The target was the DUF4926 domain-containing protein from Desulfosporosinus acididurans.

Target sequence: MGIREFDVVEITKDVVVKSDGVVITYAPGTRAAVLEVFQPPLRYLIEFVSSDGSDVNQALVGPLDVKLVQ

Starting minibinder sequence: SELERRGERLMRRIREYVEYGGDRAAMISNIRYVLLRLISEGNLSLLREMLEFLREVAPELAENFPDFYEYVKQN

Modelled complex:
């Protein structure tokens, strides 16, 4: 019905990740893989997918922060 | 168990990927996450099963996980 594990999503808002003291902001439209679905409350662990194989980062986001990709 | 059911769902998604395509990077991310979970929980039996499945069904994807094949060989 909604977003499930293993789905591909796009973020709809900026998502800020801090890794090793480096702050990275992912812009809306960035694609991510849904690694896990948590509830309650409904939250998604996502991993940003990079076409160039750079460092991958994970974020915990809410349902309003992502949308399903066709 | 929950992890076993999750592994079954992942195997179905891998078959769908092979048949219909999809986002390769996302598929690799999901496979790696589940394989790491299996190692963390000590489920070597299912880990071996999933790695065998991957080689049989999606050998191109399996090429991305040589470290996991090495791990099961040594354990």
């Amino acid at each position: 019905m909604g977003i499930r594990e293993f789905d591909v999503v796009e973020i709809t808002k900026d998502v800020v990740v801090k890794s090793d003291g480096v702050v990275i902001t992912y812009a809306p439209g960035t694609r991510a893989a849904v690694l896990e679905v948590f509830q309650p409350p409904l939250r998604y662990l996502i991993e940003f997918v990079s076409s160039d194989g750079s460092d991958v980062n994970q974020a915990l986001v809410g349902p309003l922060d992502v949308k399903l990709v066709q | 168990s929950e992890l076993e059911r999750r592994g079954e769902r992942l195997m179905r998604r891998i078959r769908e990927y092979v048949e219909y395509g999809g986002d390769r990077a996302a598929m690799i991310s999901n496979i790696r996450y589940v394989l790491l979970r299996l190692i963390s929980e000590g489920n070597l039996s299912l880990l071996r099963e999933m790695l065998e499945f991957l080689r049989e069904v999606a050998p191109e994807l399996a090429e991305n996980f040589p470290d996991f094949y090495e791990y099961v060989k040594q354990n």

Nothing described here was measured; all structures and effects on binding were computed predictions.

## Mutant 1: R13->Y

The R13->Y edit compromised predicted affinity for the target. In the parent sequence, this helix 1 arginine lay against target F6, hydrogen-bonded to the backbone of target E5 and F6, and formed a salt bridge with target D7, albeit near the like charge of target R4. The mutant could not be placed reliably, but the loss of those polar contacts offered a plausible explanation. R13 was retained.

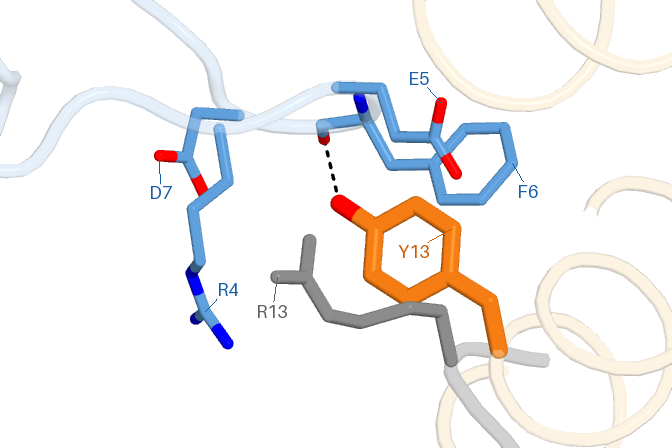
Binder edit R13->Y, with the old side chain in gray, the new one in orange, and target R4, E5, F6 and D7 in blue. Throughout, dashed lines are the polar contacts of just the one model drawn; the description keeps to bonds found in a majority of the models.

## Mutant 2: Y33->K

Swapped into the parent sequence, Y33->K severely impaired modelled binding. From helix 2, the tyrosine had rested on target L35, E36 and L45 and hydrogen-bonded to E36. No dependable arrangement emerged for the lysine mutant, which was discarded. A positive charge near target E36 apparently could not replace a ring covering two leucines.

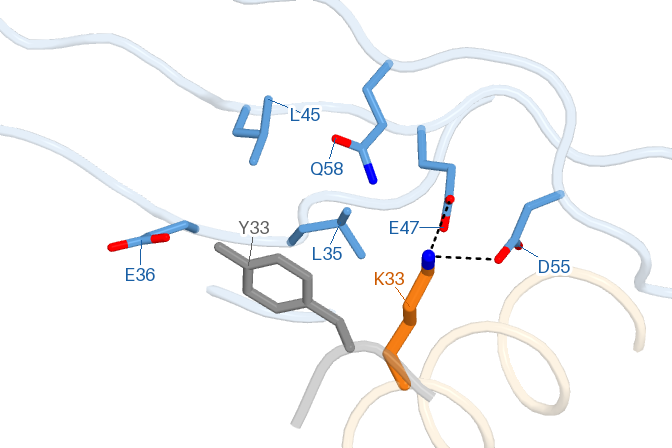
Binder edit Y33->K among target L35, E36, L45 and E47.

## Mutant 3: R6->F and Y33->R

The binding prediction for R6->F with Y33->R was a large loss. Binder R6, in helix 1, had contacted target E5, F6 and E36, forming salt bridges with both glutamates. The pair removed that charge along with the aromatic ring at binder position 33, and left the binding geometry uncertain. Their separate costs could not be resolved, and neither edit was kept.

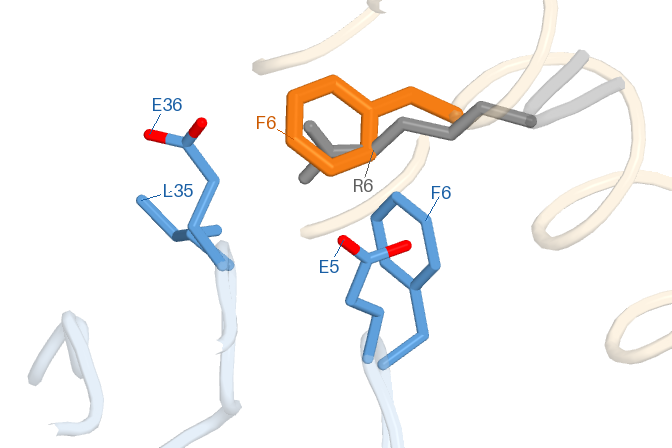
Binder edit R6->F beside target E5, F6, L35 and E36.

## Mutant 4: R6->H

The R6->H form of the binder was expected to grip the target less tightly. Its contacts could not be assigned with confidence. Histidine is shorter than arginine and mostly neutral, so it probably could not sustain the salt bridges to target E5 and E36. The parent sequence stood.

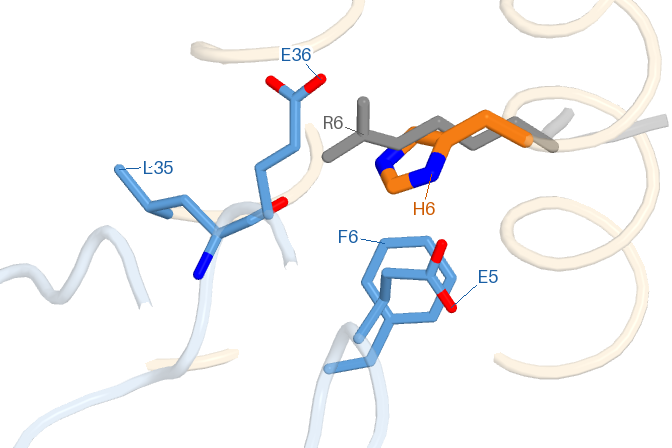
Binder edit R6->H with target E5, F6, L35 and E36.

## Mutant 5: S29->Y

The computed interaction of the S29->Y mutant lost much strength against the parent sequence. The helix 2 serine had only grazed target A33, L35, E47 and V49. The mutant found no well-defined position on the target, perhaps because tyrosine was too bulky for the space between the helix and the target's strands. Serine was kept.

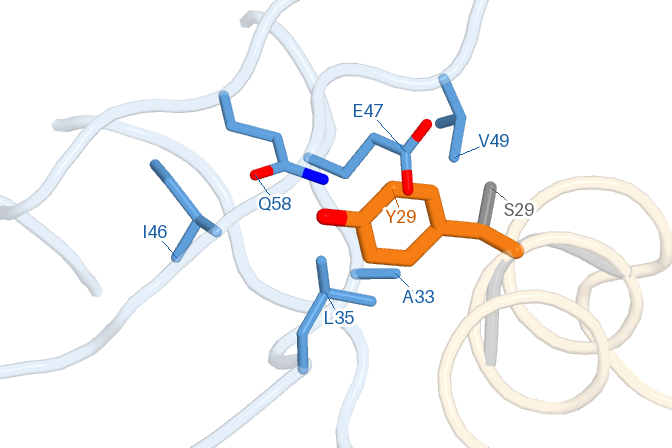
Binder edit S29->Y, laid onto the parent's pose, near target A33, L35, E47 and V49.

## Mutant 6: Y33->L

The Y33->L edit greatly compromised predicted affinity and was rejected. No reliable complex was obtained. Leucine is hydrophobic, but lacks both the flat ring that had covered target L35 and L45 and a hydroxyl for target E36. Together with the lysine result, this suggested that neither charge nor hydrophobicity alone sufficed here.

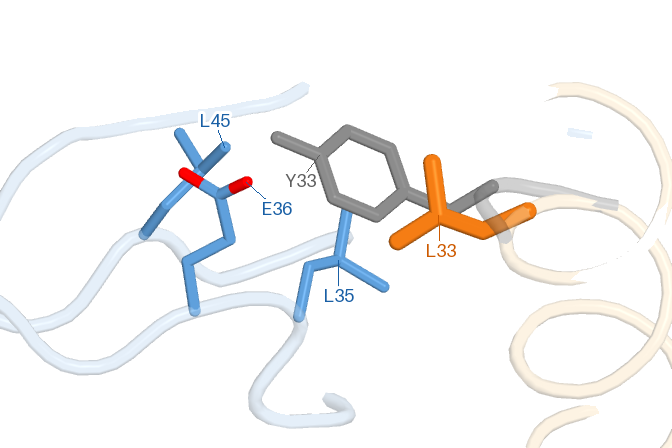
Binder edit Y33->L beside target L35, E36 and L45.

## Mutant 7: N30->D

Introduced into the parent sequence, N30->D sharply impaired modelled binding. The helix 2 asparagine had sat against target F6, whereas the mutant's placement was unresolved. Since the two side chains are nearly the same size, the likely cost was a negative charge beside an aromatic ring on an already acidic surface. N30 stayed.

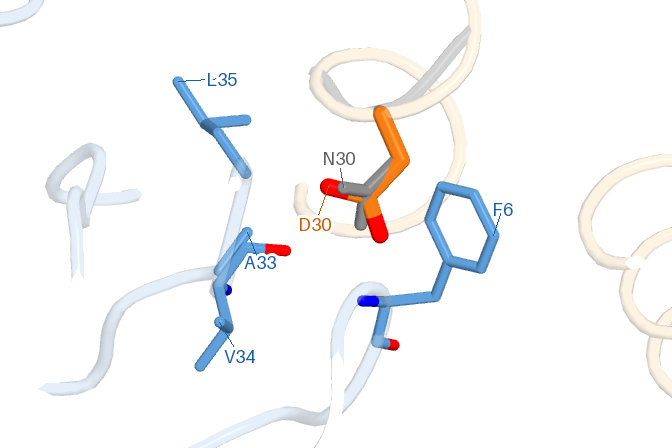
Binder edit N30->D, superimposed on the parent's pose, with target F6, A33, V34 and L35.

## Mutant 8: D23->H

The binding prediction for D23->H was a gain. This loop position gave up a salt bridge with target R31 and instead nestled against target V8, while binder R13 lost its hydrogen bond to the backbone of target E5. Contact between the histidine ring and a nonpolar strand residue seemingly outweighed both losses. This mutant became the parent sequence.

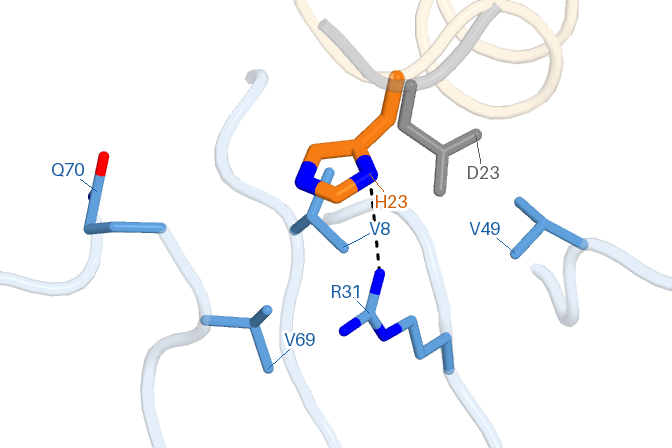
Binder edit D23->H near target V8, R31 and V49.

## Mutant 9: N30->Y

The N30->Y form was predicted to hold the target less tightly. Tyrosine preserved the contact with target F6, reached target A33 and hydrogen-bonded to the backbone of target F6 and D7. Binder R6 also gained a hydrogen bond to the backbone of target L35, but binder A26 lost touch with target A33. The larger ring may have disturbed the seating of helix 2, although the contacts did not clearly explain the loss. The edit was dropped.

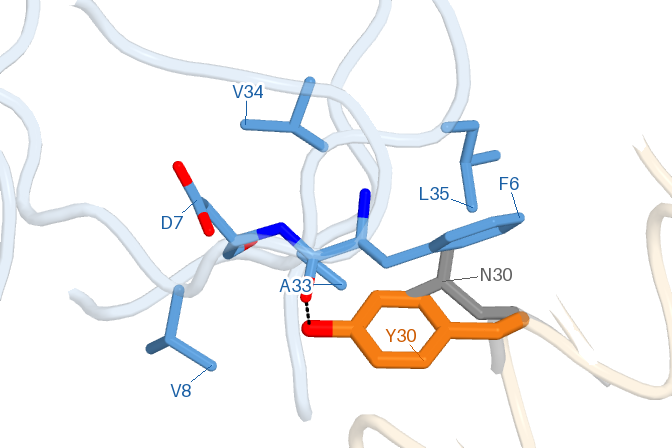
Binder edit N30->Y among target F6, D7, V8 and A33.

## Mutant 10: R6->Q and R9->Y

With R6->Q and R9->Y together, the computed interaction was far weaker than that of the parent sequence. Both helix 1 arginines had formed salt bridges with target E5, and binder R6 another with target E36. The mutant had no trustworthy bound structure. Removing both charges probably undermined pairing with this acidic patch, though neither edit could be blamed individually. Both were discarded.

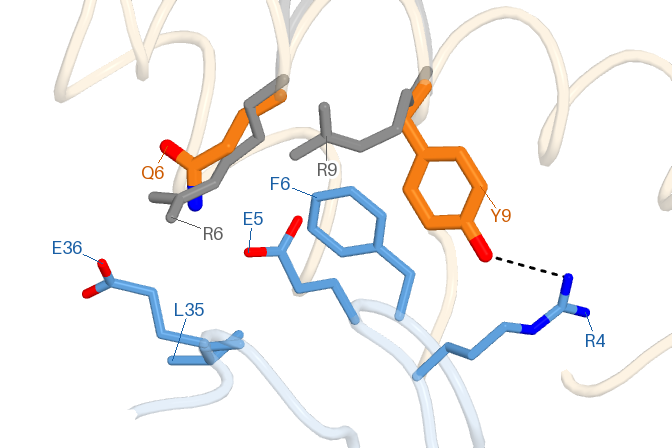
Binder edits R6->Q and R9->Y with target R4, E5, F6 and E36.

## Mutant 11: R13->H and E63->K

The R13->H and E63->K edits together boosted predicted affinity. By this stage binder R13 simply leaned on target F6, and histidine did the same, while binder R9 gained close contact with target E5 and F6. Binder position 63, in helix 4, had no persistent target contact before or after. A snugger helix 1 or a more positive overall charge might have helped, but neither edit was tested alone. Both entered the parent sequence.

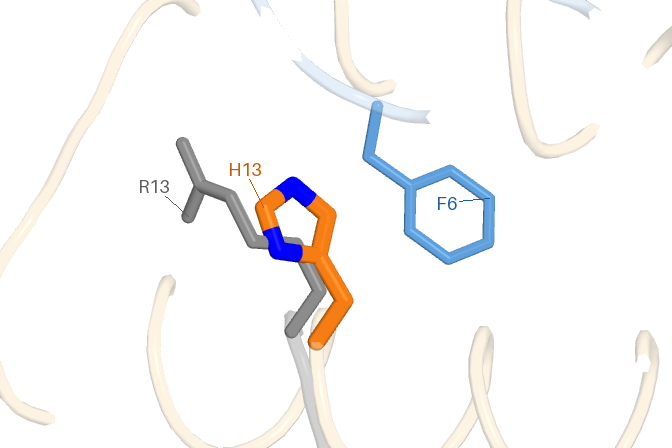
Binder edit R13->H beside target F6.

## Mutant 12: H13->K

Placed in the new parent sequence, H13->K impaired modelled binding. Lysine still touched target F6 and added a salt bridge with target D7, and binder R6 gained contact with target F6. Target E5, however, exchanged its salt bridge with binder R9 for one with binder R5 and came near the like-charged binder E2. This rearrangement along helix 1 may have cost more than the new contacts returned, and H13 was retained.

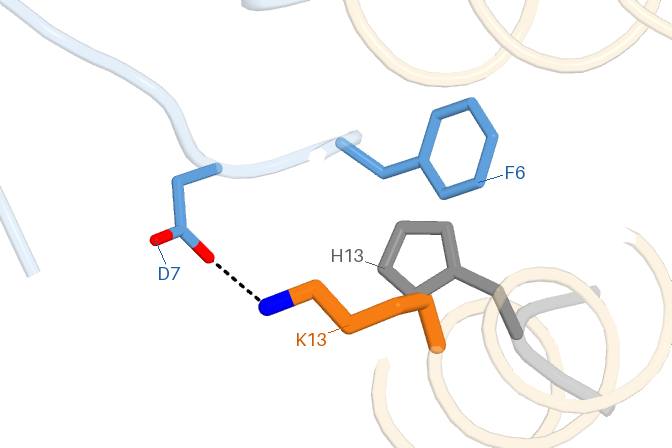
Binder edit H13->K with target F6 and D7.

## Mutant 13: R6->K

For R6->K, the prediction was a gain in binding. Lysine maintained the salt bridges with target E5 and E36, still lay along E36, and added a hydrogen bond to the backbone of target L35. Its compact charged tip apparently suited the space between the glutamates while also reaching the strand backbone. The edit was carried forward.

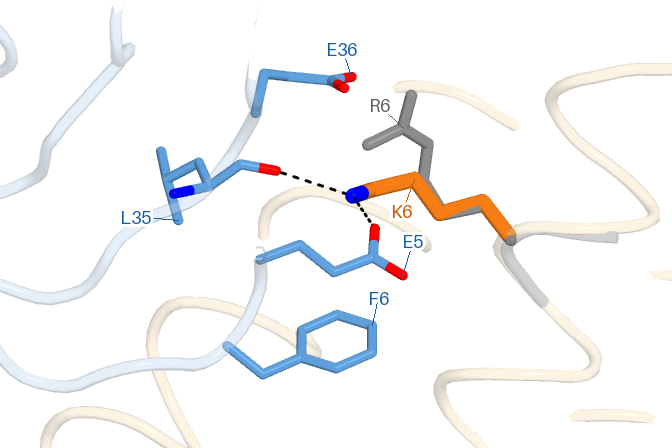
Binder edit R6->K among target E5, F6, L35 and E36.

## Mutant 14: H13->S

The H13->S form was expected to grip the target less tightly. Serine scarcely reached target F6, against which histidine had rested. Binder K6 and V34 picked up contact with that ring, but binder R9 lost it, K6 no longer packed against target E36, and binder R32 lost a salt bridge with target E47. Serine was probably too small to support the previous arrangement, and the edit was rejected.

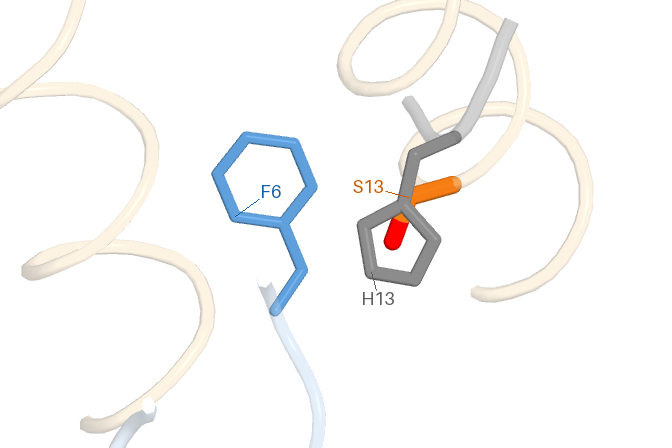
Binder edit H13->S next to target F6.

## Mutant 15: R9->V

The computed interaction of the R9->V mutant lost strength against the parent sequence. Valine kept contact with target F6 but gave up both the packing and the salt bridge with target E5, which instead paired with binder R5. Binder E2 now lay near target E5 rather than E36, binder K6 shifted its packing from target E36 to F6, and binder R32 parted from target E47. The position seemed to need arginine's length and charge, so R9 remained.

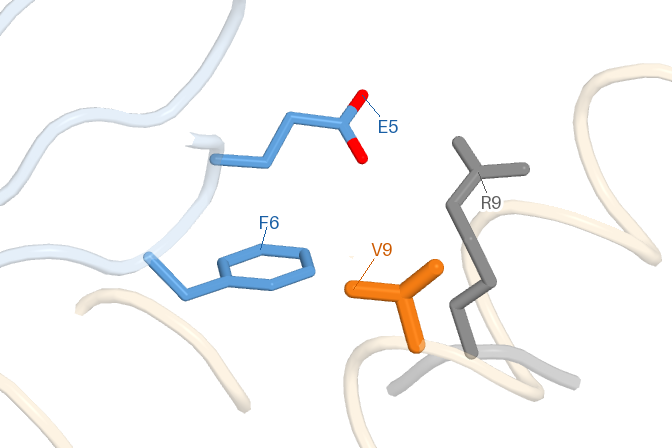
Binder edit R9->V beside target E5 and F6.

## Mutant 16: L10->F

The L10->F edit severely compromised predicted affinity. The helix 1 leucine had been one of the side chains enclosing target F6, and the mutant could not be positioned convincingly. A larger, more rigid ring presumably crowded the space that the target's own phenylalanine occupied. Leucine was kept.

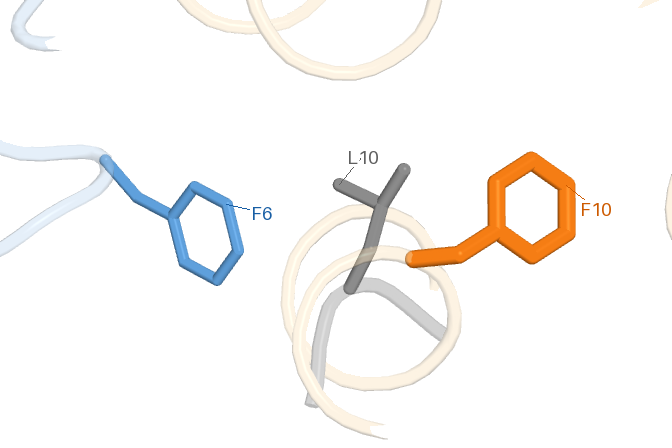
Binder edit L10->F, laid onto the parent's pose, with target F6.

## Mutant 17: H13->R and A25->L

Swapped in together, H13->R and A25->L did not appreciably alter modelled binding. Arginine kept the contact with target F6 and added a hydrogen bond to its backbone, and binder K6 also met that residue. In helix 2, leucine lay against target V49 as alanine had. The edits may each have been neutral or may have offset one another, and neither was adopted.

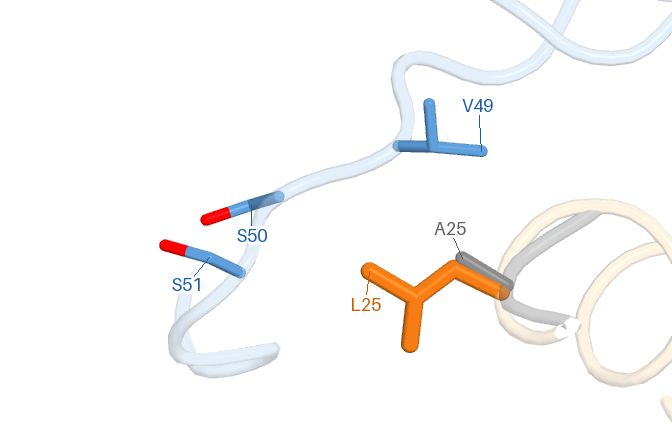
Binder edit A25->L near target V49, S50 and S51.

## The resulting design

The best design was mutant 13, which carried R6->K, R13->H, D23->H and E63->K and was predicted to bind far better than the starting sequence.

Final sequence: SELERKGERLMRHIREYVEYGGHRAAMISNIRYVLLRLISEGNLSLLREMLEFLREVAPELAKNFPDFYEYVKQN

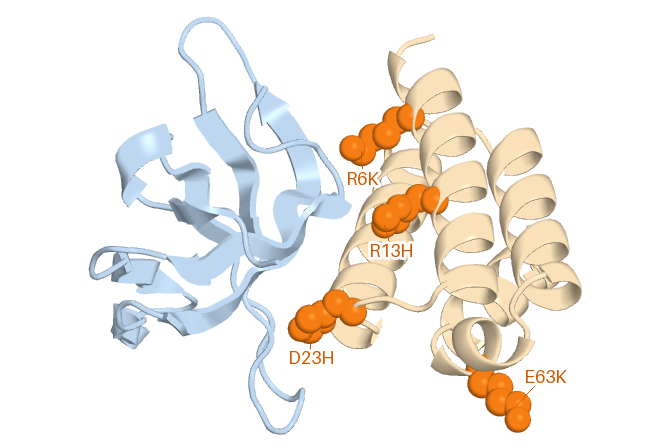
The final complex, with the target in pale blue, the binder in pale orange, and side chains that differ from the start as orange spheres.

The predictions favored a binder that enclosed target F6 with R9, L10, H13 and N30, and met target E5 and E36 with the positive charges of K6, R9 and R37. Lysine did best at binder position 6. At position 13, histidine outperformed lysine and serine, although its advantage over arginine was never isolated. Along helix 2, the favored design placed Y33 across target L35 and L45 with a hydrogen bond to target E36, and a small S29 that joined R32 in engaging target E47. In the binder's loop, histidine against target V8 was preferred to aspartate paired with target R31.

The edits to avoid, according to these predictions, were large aromatic rings at binder positions 10, 13, 29 and 30, a negative charge at 30, loss of positive charge at 6 or 9, and replacement of Y33. Added hydrogen bonds or salt bridges did not by themselves ensure a predicted gain; the fit of side chains around target F6 and along the neighboring strands appeared to matter as much.